Side-chain replacements in a minibinder against a DUF2218 protein

The target is a DUF2218 domain-containing protein from Corynebacterium.

Target sequence: MGRLPAMTKSIAHVSTERPGRYGKQLASHFSAKIEAWWDADSETGHCVFDREGARGTLDLAVDPGALVLDIDAAEEDLDGLENVVARHLVGFGKKDGLKVAFVRVDGSAGLSFAPEDLPAKRG

Starting binder sequence: MSKAEIRKKLRKAIKDFYSDKARWKKTKRLLKATIKALAAAKKAGSSKKKVADLEQQVEQDRDEIEYLENIMDELEVLIEKLQALL

A model of the two together, with the target as the first chain:
């Protein structure tokens, strides 16, 4: 009864003129390995992560001019999930200059990730 | 970090690299098929929606391939660093 995991949230609003396009790609990418879906009618999506150091959920939604990333996880998993989500999205949206900055529910800054944080091209 | 911990991280990095490489190869095959489907749809005079959906899929596949190439490069660097610690 008293041993529920302490869940918290980390949220980012990713500025883009194409939030639905990137929400769909992110969910589609993850659906190859985990429970993930995108609903084009509502422009929402959901991903369930269950790996060490990155357990929790990602909810995707579209606001005007932004893709909303809503992570729900135990505090110990926030760093891992923020990194997985941000790295994928910024990588997919490199040519649009997508940047991710998570804010945790207590108002503290989570991960910030931008195209310059991606590895340099080798070829 | 102990050598046992380094070897465990190295095995995981190598596993992740080959998993991503397999996905990269599959996505390249899907991209080729989608490019052909797009060309055929344009030649057949298919609806603007069908053509736009295929164009978006081509863009998504290209972005996926670029992402996987970048993550594989990162894993190669990690593998080199871990090997140097042994």
């Amino acid at each position: 009864m008293g041993r529920l995991p302490a869940m918290t949230k980390s949220i980012a609003h990713v500025s883009t003129e194409r939030p639905g396009r990137y929400g769909k790609q992110l969910a589609s990418h993850f659906s190859a390995k985990i429970e993930a879906w995108w609903d084009a009618d509502s422009e929402t999506g959901h991903c369930v992560f269950d790996r060490e150091g990155a357990r929790g959920t990602l909810d995707l939604a579209v606001d005007p001019g932004a893709l909303v990333l809503d992570i729900d996880a135990a505090e110990e998993d926030l760093d891992g999930l923020e990194n997985v989500v941000a790295r994928h999205l910024v990588g997919f949206g490199k040519k649009d200059g997508l940047k991710v900055a998570f804010v945790r529910v207590d108002g503290s800054a989570g991960l910030s990730f931008a195209p310059e944080d991606l590895p340099a091209k080798r070829g | 970090m102990s050598k046992a911990e380094i070897r465990k991280k190295l095995r995981k990095a190598i596993k992740d690299f080959y998993s991503d490489k397999a996905r990269w190869k599959k996505t390249k095959r899907l991209l080729k098929a989608t490019i052909k489907a797009l060309a055929a749809a344009k030649k057949a005079g298919s609806s603007k929606k069908k053509v736009a959906d295929l164009e978006q899929q081509v863009e998504q596949d290209r972005d996926e391939i670029e992402y996987l190439e970048n993550i594989m490069d990162e894993l190669e660097v990690l593998i080199e660093k871990l090997q140097a610690l042994l």

Every structure and binding effect described here is computed, not measured.

Once Glu59Leu is introduced, the binder is predicted to bind more weakly than the starting design, which serves as the reference. Glu59, on the binder's second helix, forms salt bridges with the target's Arg18, Arg21 and Lys95. Leucine cannot pair with these positive charges, which probably explains why the variant has no reliable modelled placement.

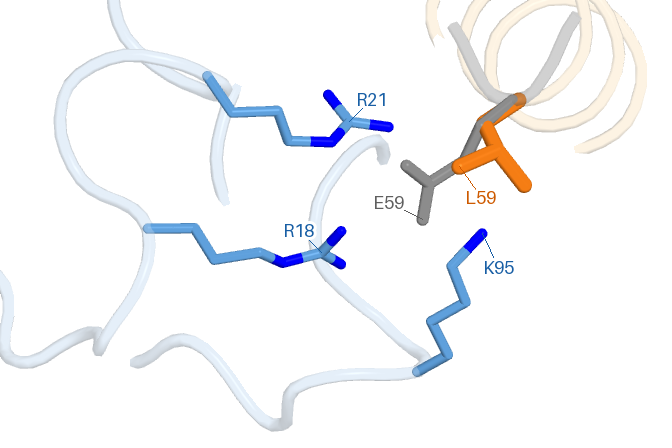
Glu59Leu is overlaid on the reference pose, with the old side chain in gray, the new one in orange, and target residues Arg18, Arg21 and Lys95 in blue. Only one of the repeated predictions is pictured each time, with dashes for its possible hydrogen bonds; a bond that most other predictions lack is treated as absent in the text.

The next replacement is Asp63Gln, and predicted binding worsens. Asp63, one turn along the same helix, forms salt bridges with the target's Arg21 and Lys95. With neutral glutamine the bound arrangement is uncertain, suggesting that polarity cannot stand in for charge.

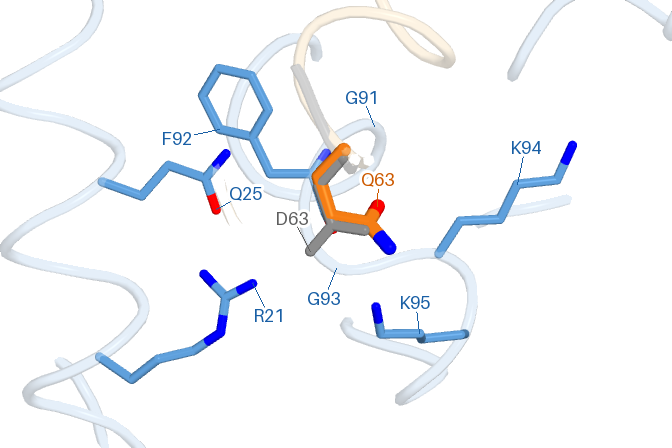
Asp63Gln is overlaid on the reference pose, near target residues including Arg21, Gln25 and Lys95.

The Gln60Met design is predicted to bind far more strongly than the reference. Like glutamine, methionine rests against the target's Gln25 and hydrogen-bonds to it through the backbone, but it also reaches the target's Lys24. Its flexible, nonpolar side chain plausibly suits the hydrocarbon portions of these polar residues. This design becomes the reference.

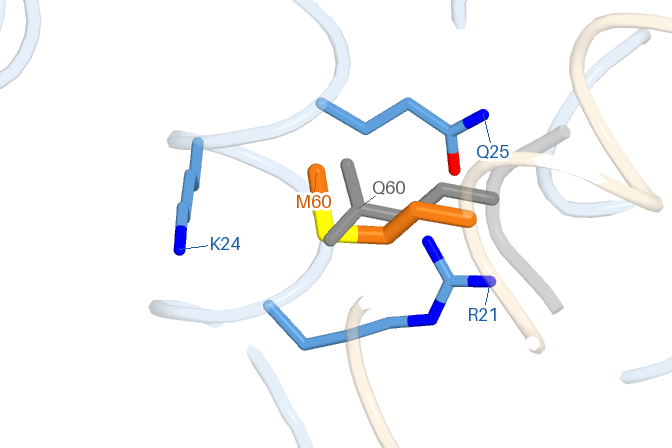
Gln60Met is shown with target residues Arg21, Lys24 and Gln25.

Modelling suggests that the binder loses affinity with Met60Leu. Leucine keeps methionine's contacts and also touches the target's Arg21, but the binder's Glu64 no longer lies against the target's Phe92. The branched side chain may seat the helix less well, and methionine stays.

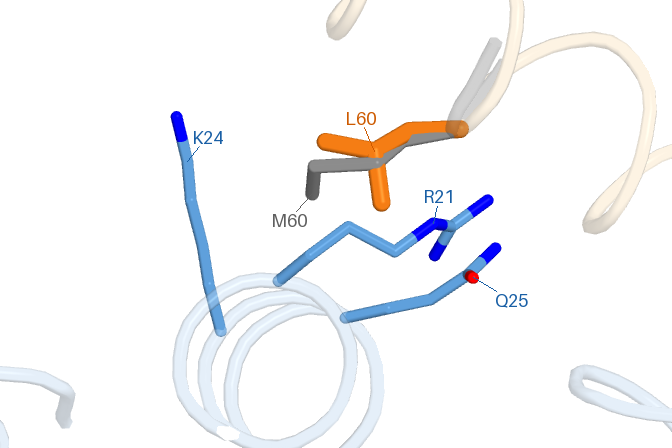
Met60Leu is shown with target residues Arg21, Lys24 and Gln25.

With Arg23His in the first helix, the design becomes a tighter binder in the prediction. In the reference, arginine hydrogen-bonds to the backbone of the target's Ser28 and touches Ala32. Histidine gives up that bond and nestles against the target's His29 and Ala32, where a compact ring may fit better. The gain comes even though the binder's Lys12 now lies near the target's like-charged Arg51. The new reference carries Met60 and His23.

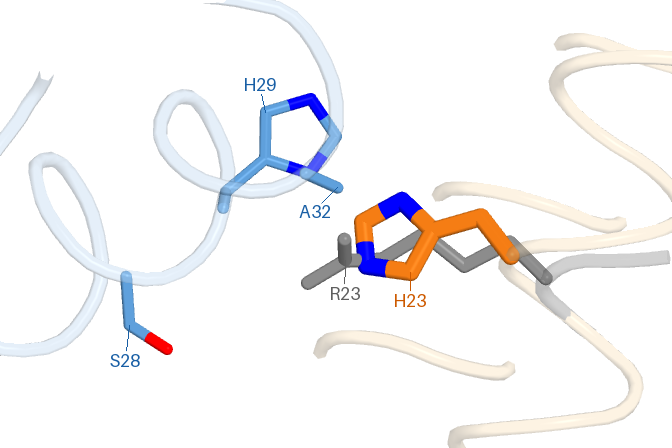
Arg23His is shown with target residues Ser28, His29 and Ala32.

Met60Leu is examined again, now alongside His23, and computed binding worsens sharply. Here methionine touches the target's Arg21, Lys24 and Gln25, whereas leucine loses Arg21 and the backbone hydrogen bond to Gln25. The binder's Glu59 and Glu64 also stop packing against the target's Lys95 and Phe92, respectively, and its Glu66 loses a salt bridge to the target's Lys94. Both leucine designs thus appear to disturb neighboring contacts along the helix.

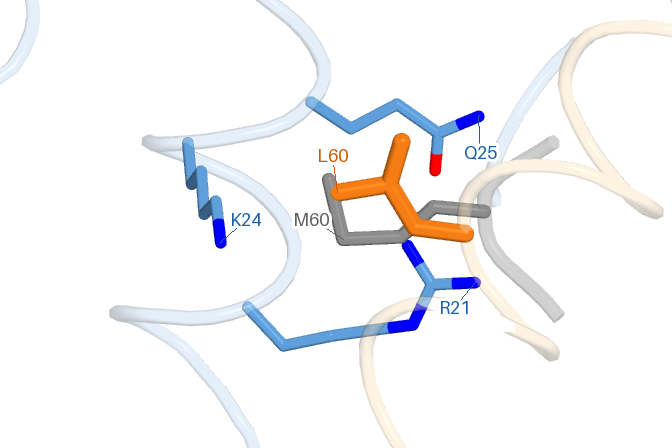
Met60Leu in the His23 background is shown with target residues Arg21, Lys24 and Gln25.

The His23Trp design is expected to bind less strongly than the reference. Tryptophan retains the contact with the target's Ala32 but not with His29, perhaps because its double ring is too large to sit as histidine does.

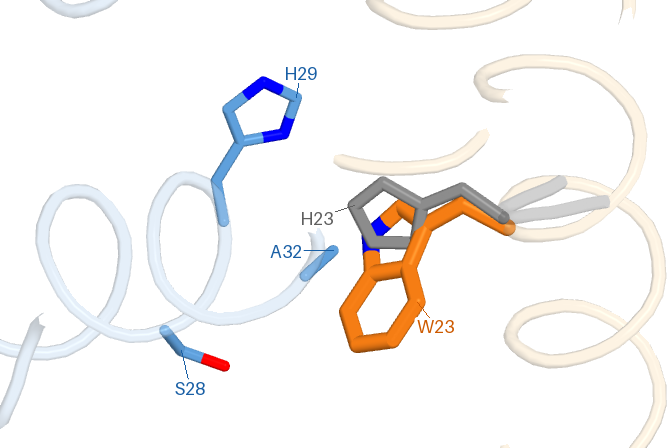
His23Trp is shown with target residues Ser28, His29 and Ala32.

Modelling indicates that the binder roughly retains its affinity with Asp73Glu. Neither acid makes lasting contact with the target from this second-helix position, so the extra length seems to matter little. Asp73 is kept.

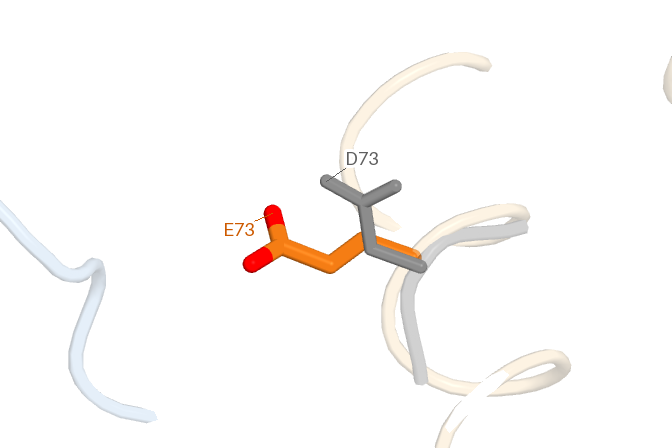
Asp73Glu is shown, with no target residue close enough to draw.

Once Ala84Lys is introduced, predicted binding is neither appreciably tighter nor weaker. The position lies near the end of the second helix, where neither residue steadily engages the target. The reference is unchanged.

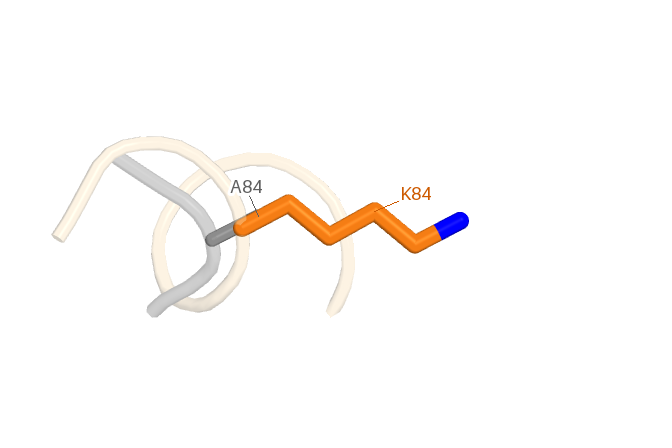
Ala84Lys is shown, with no target residue close enough to draw.

For Gln56Tyr, the computed consequence is much poorer binding. Gln56, on the second helix, lies against the target's Arg21, a partner of the binder's Glu59 and Asp63. A bulky aromatic ring might crowd this group, but the variant cannot be placed reliably enough to tell.

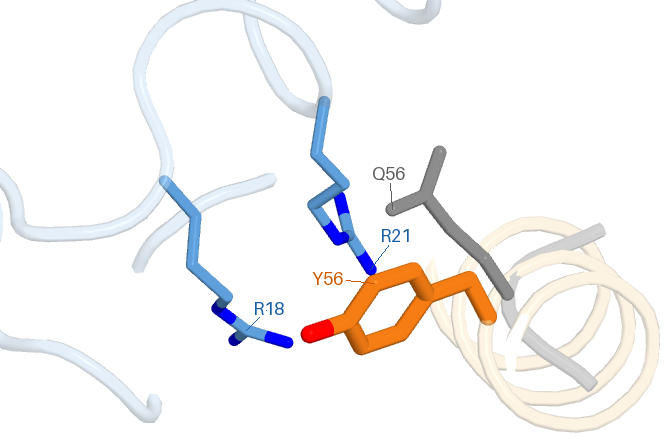
Gln56Tyr is shown with target residues Arg18 and Arg21.

The Asp63Glu design is predicted to bind far less strongly than the reference. Glutamate keeps the salt bridge to the target's Arg21 but loses the one to Lys95. The binder's Glu59 and Met60 also lose their packing against the target's Lys95 and Arg21, respectively. Since the charge is unchanged, one extra methylene group appears enough to spoil the geometry.

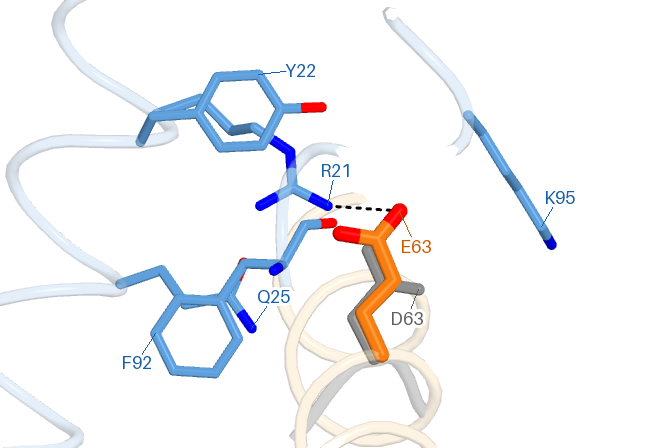
Asp63Glu is shown with target residues including Arg21, Gln25 and Lys95.

Modelling suggests that Glu59Leu, now combined with Met60 and His23, costs the binder much of its affinity. As before, removing the acid that pairs with the target's Arg18, Arg21 and Lys95 leaves no dependable bound structure. The replacements carried forward apparently cannot compensate.

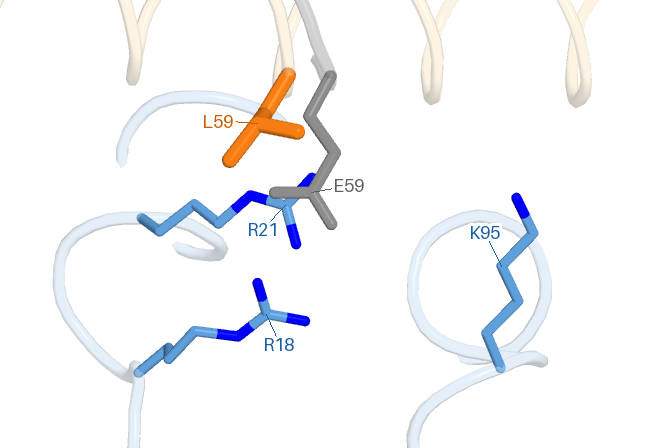
Glu59Leu is shown with target residues Arg18, Arg21 and Lys95.

With Asp63Trp, the design is predicted to become a far weaker binder. A large, uncharged ring replaces the short acid that bridges the target's Arg21 and Lys95. The resulting complex is too uncertain to separate the effect of lost charge from that of added bulk.

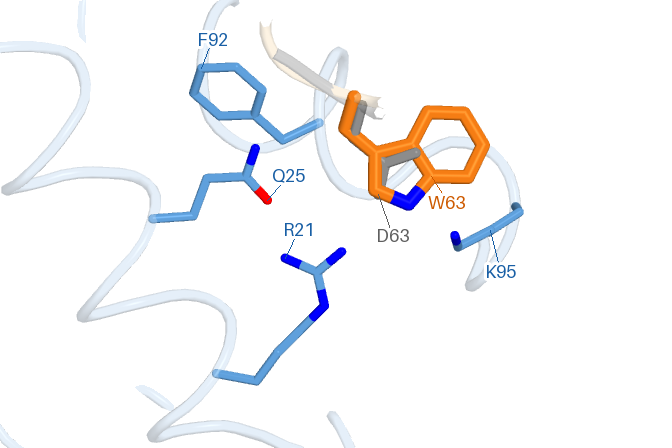
Asp63Trp is overlaid on the reference pose, near target residues Arg21, Gln25, Phe92 and Lys95.

In the case of Glu59Lys, modelled binding deteriorates greatly, and no trustworthy placement emerges. Reversing the charge probably turns attraction to the target's Arg18, Arg21 and Lys95 into repulsion.

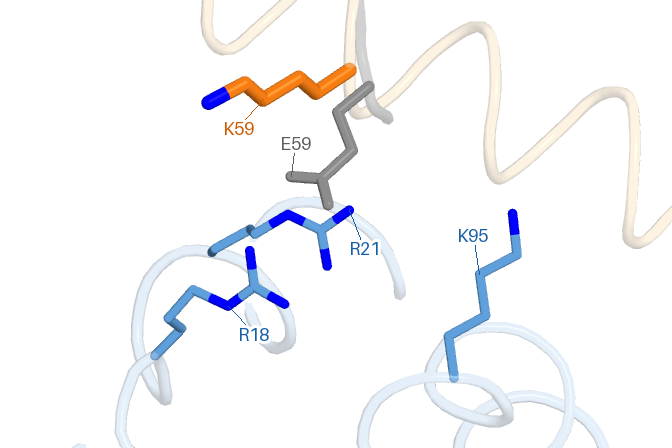
Glu59Lys is shown with target residues Arg18, Arg21 and Lys95.

The Glu59Ile design is expected to bind much less strongly than the reference. Isoleucine only grazes the target's Arg21 and makes none of glutamate's salt bridges. Together with leucine and lysine, it points to a need for negative charge here.

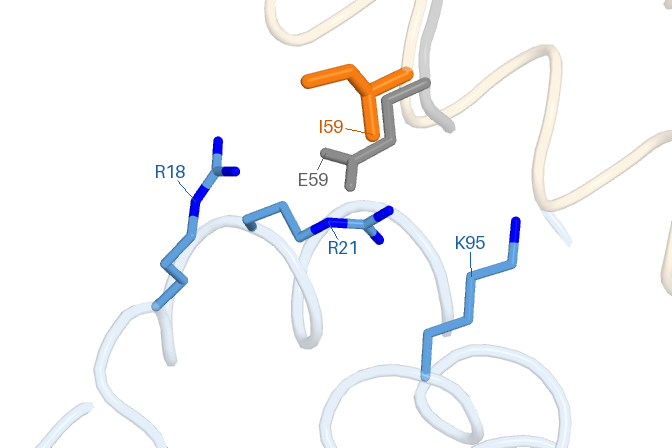
Glu59Ile is shown with target residues Arg18, Arg21 and Lys95.

Modelling suggests that the binder gains affinity with Tyr67Gln, on the second helix. Tyrosine lies against the target's His29, His88, Gly91 and Phe92 and hydrogen-bonds to His88. Glutamine still touches Gly91 and Phe92, while forming hydrogen bonds to the target's Arg87 and the backbone of His88. Its slimmer amide, both a donor and an acceptor, may match these polar groups better. Gln67 joins Met60 and His23 in the reference.

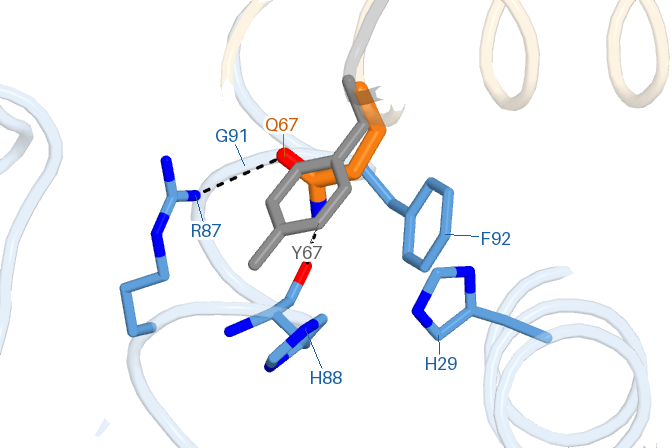
Tyr67Gln is shown with target residues His29, Arg87, His88, Gly91 and Phe92.

Once Ile71Leu is introduced, predicted affinity stays about the same. Isoleucine only brushes the target's His29, Arg87 and His88, whereas leucine settles against the latter two. However, the binder's Glu59 loses its packing against the target's Arg21, and its Glu66 loses a salt bridge to the target's Lys121. The gains and losses may cancel, and Ile71 is kept.

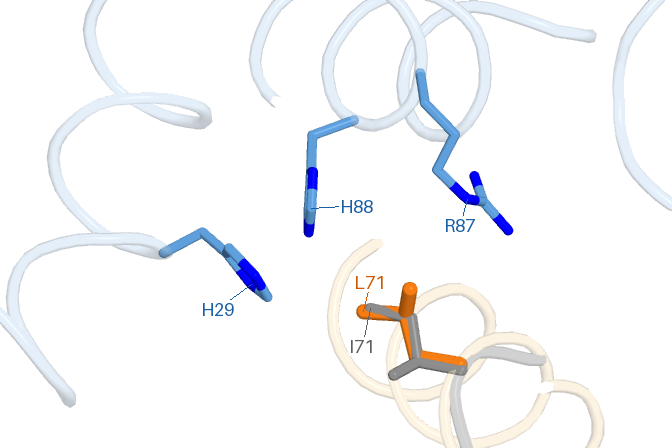
Ile71Leu is shown with target residues His29, Arg87 and His88.

The next replacement is Glu80Gln, and computed binding roughly holds. The salt bridge from this position, late in the second helix, to the target's Arg122 disappears, as does the contact of the binder's Met60 with the target's Arg21. New salt bridges from the binder's Glu76 and Asp16 to the target's Arg122 and Arg51, respectively, may compensate. Glu80 is kept.

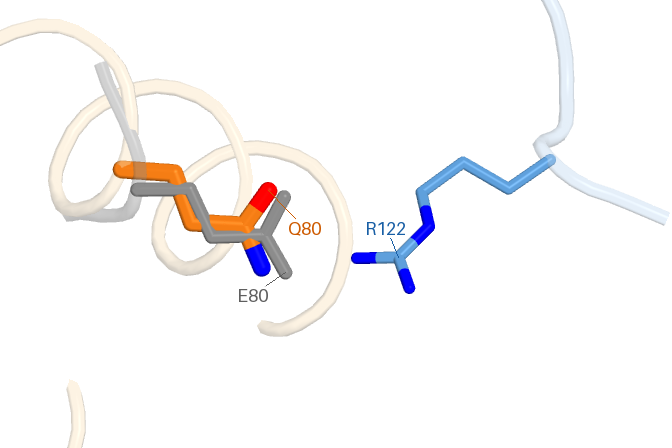
Glu80Gln is shown with target residue Arg122.

The best design of the series carries Arg23His, Gln60Met and Tyr67Gln. It is predicted to bind far better than the starting design, and its interface is modelled with confidence.

Final binder sequence: MSKAEIRKKLRKAIKDFYSDKAHWKKTKRLLKATIKALAAAKKAGSSKKKVADLEQQVEMDRDEIEQLENIMDELEVLIEKLQALL

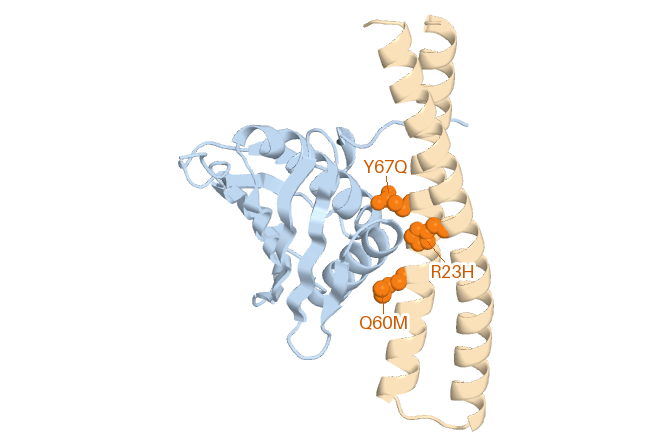
The final complex is shown with the target in pale blue, the binder in pale orange, and the side chains introduced by Arg23His, Gln60Met and Tyr67Gln as orange spheres.

Against this target, the predictions favor a helix that presents well-placed acids to the basic cluster of Arg18, Arg21 and Lys95. On the binder, that means glutamate at position 59 and the shorter aspartate at 63, supported by glutamine at 56 and a flexible, nonpolar methionine at 60. They also favor a hydrogen-bonding glutamine at 67, facing the target's Arg87 and His88, and a compact histidine at 23, beside the target's Ala32.

The predictions argue against removing either acid, reversing the charge at binder position 59, lengthening the side chain at 63, using leucine at 60, or placing large aromatic rings at 23, 56 or 63. Binder positions 71, 73, 80 and 84 tolerate the replacements tried, with little change in predicted binding.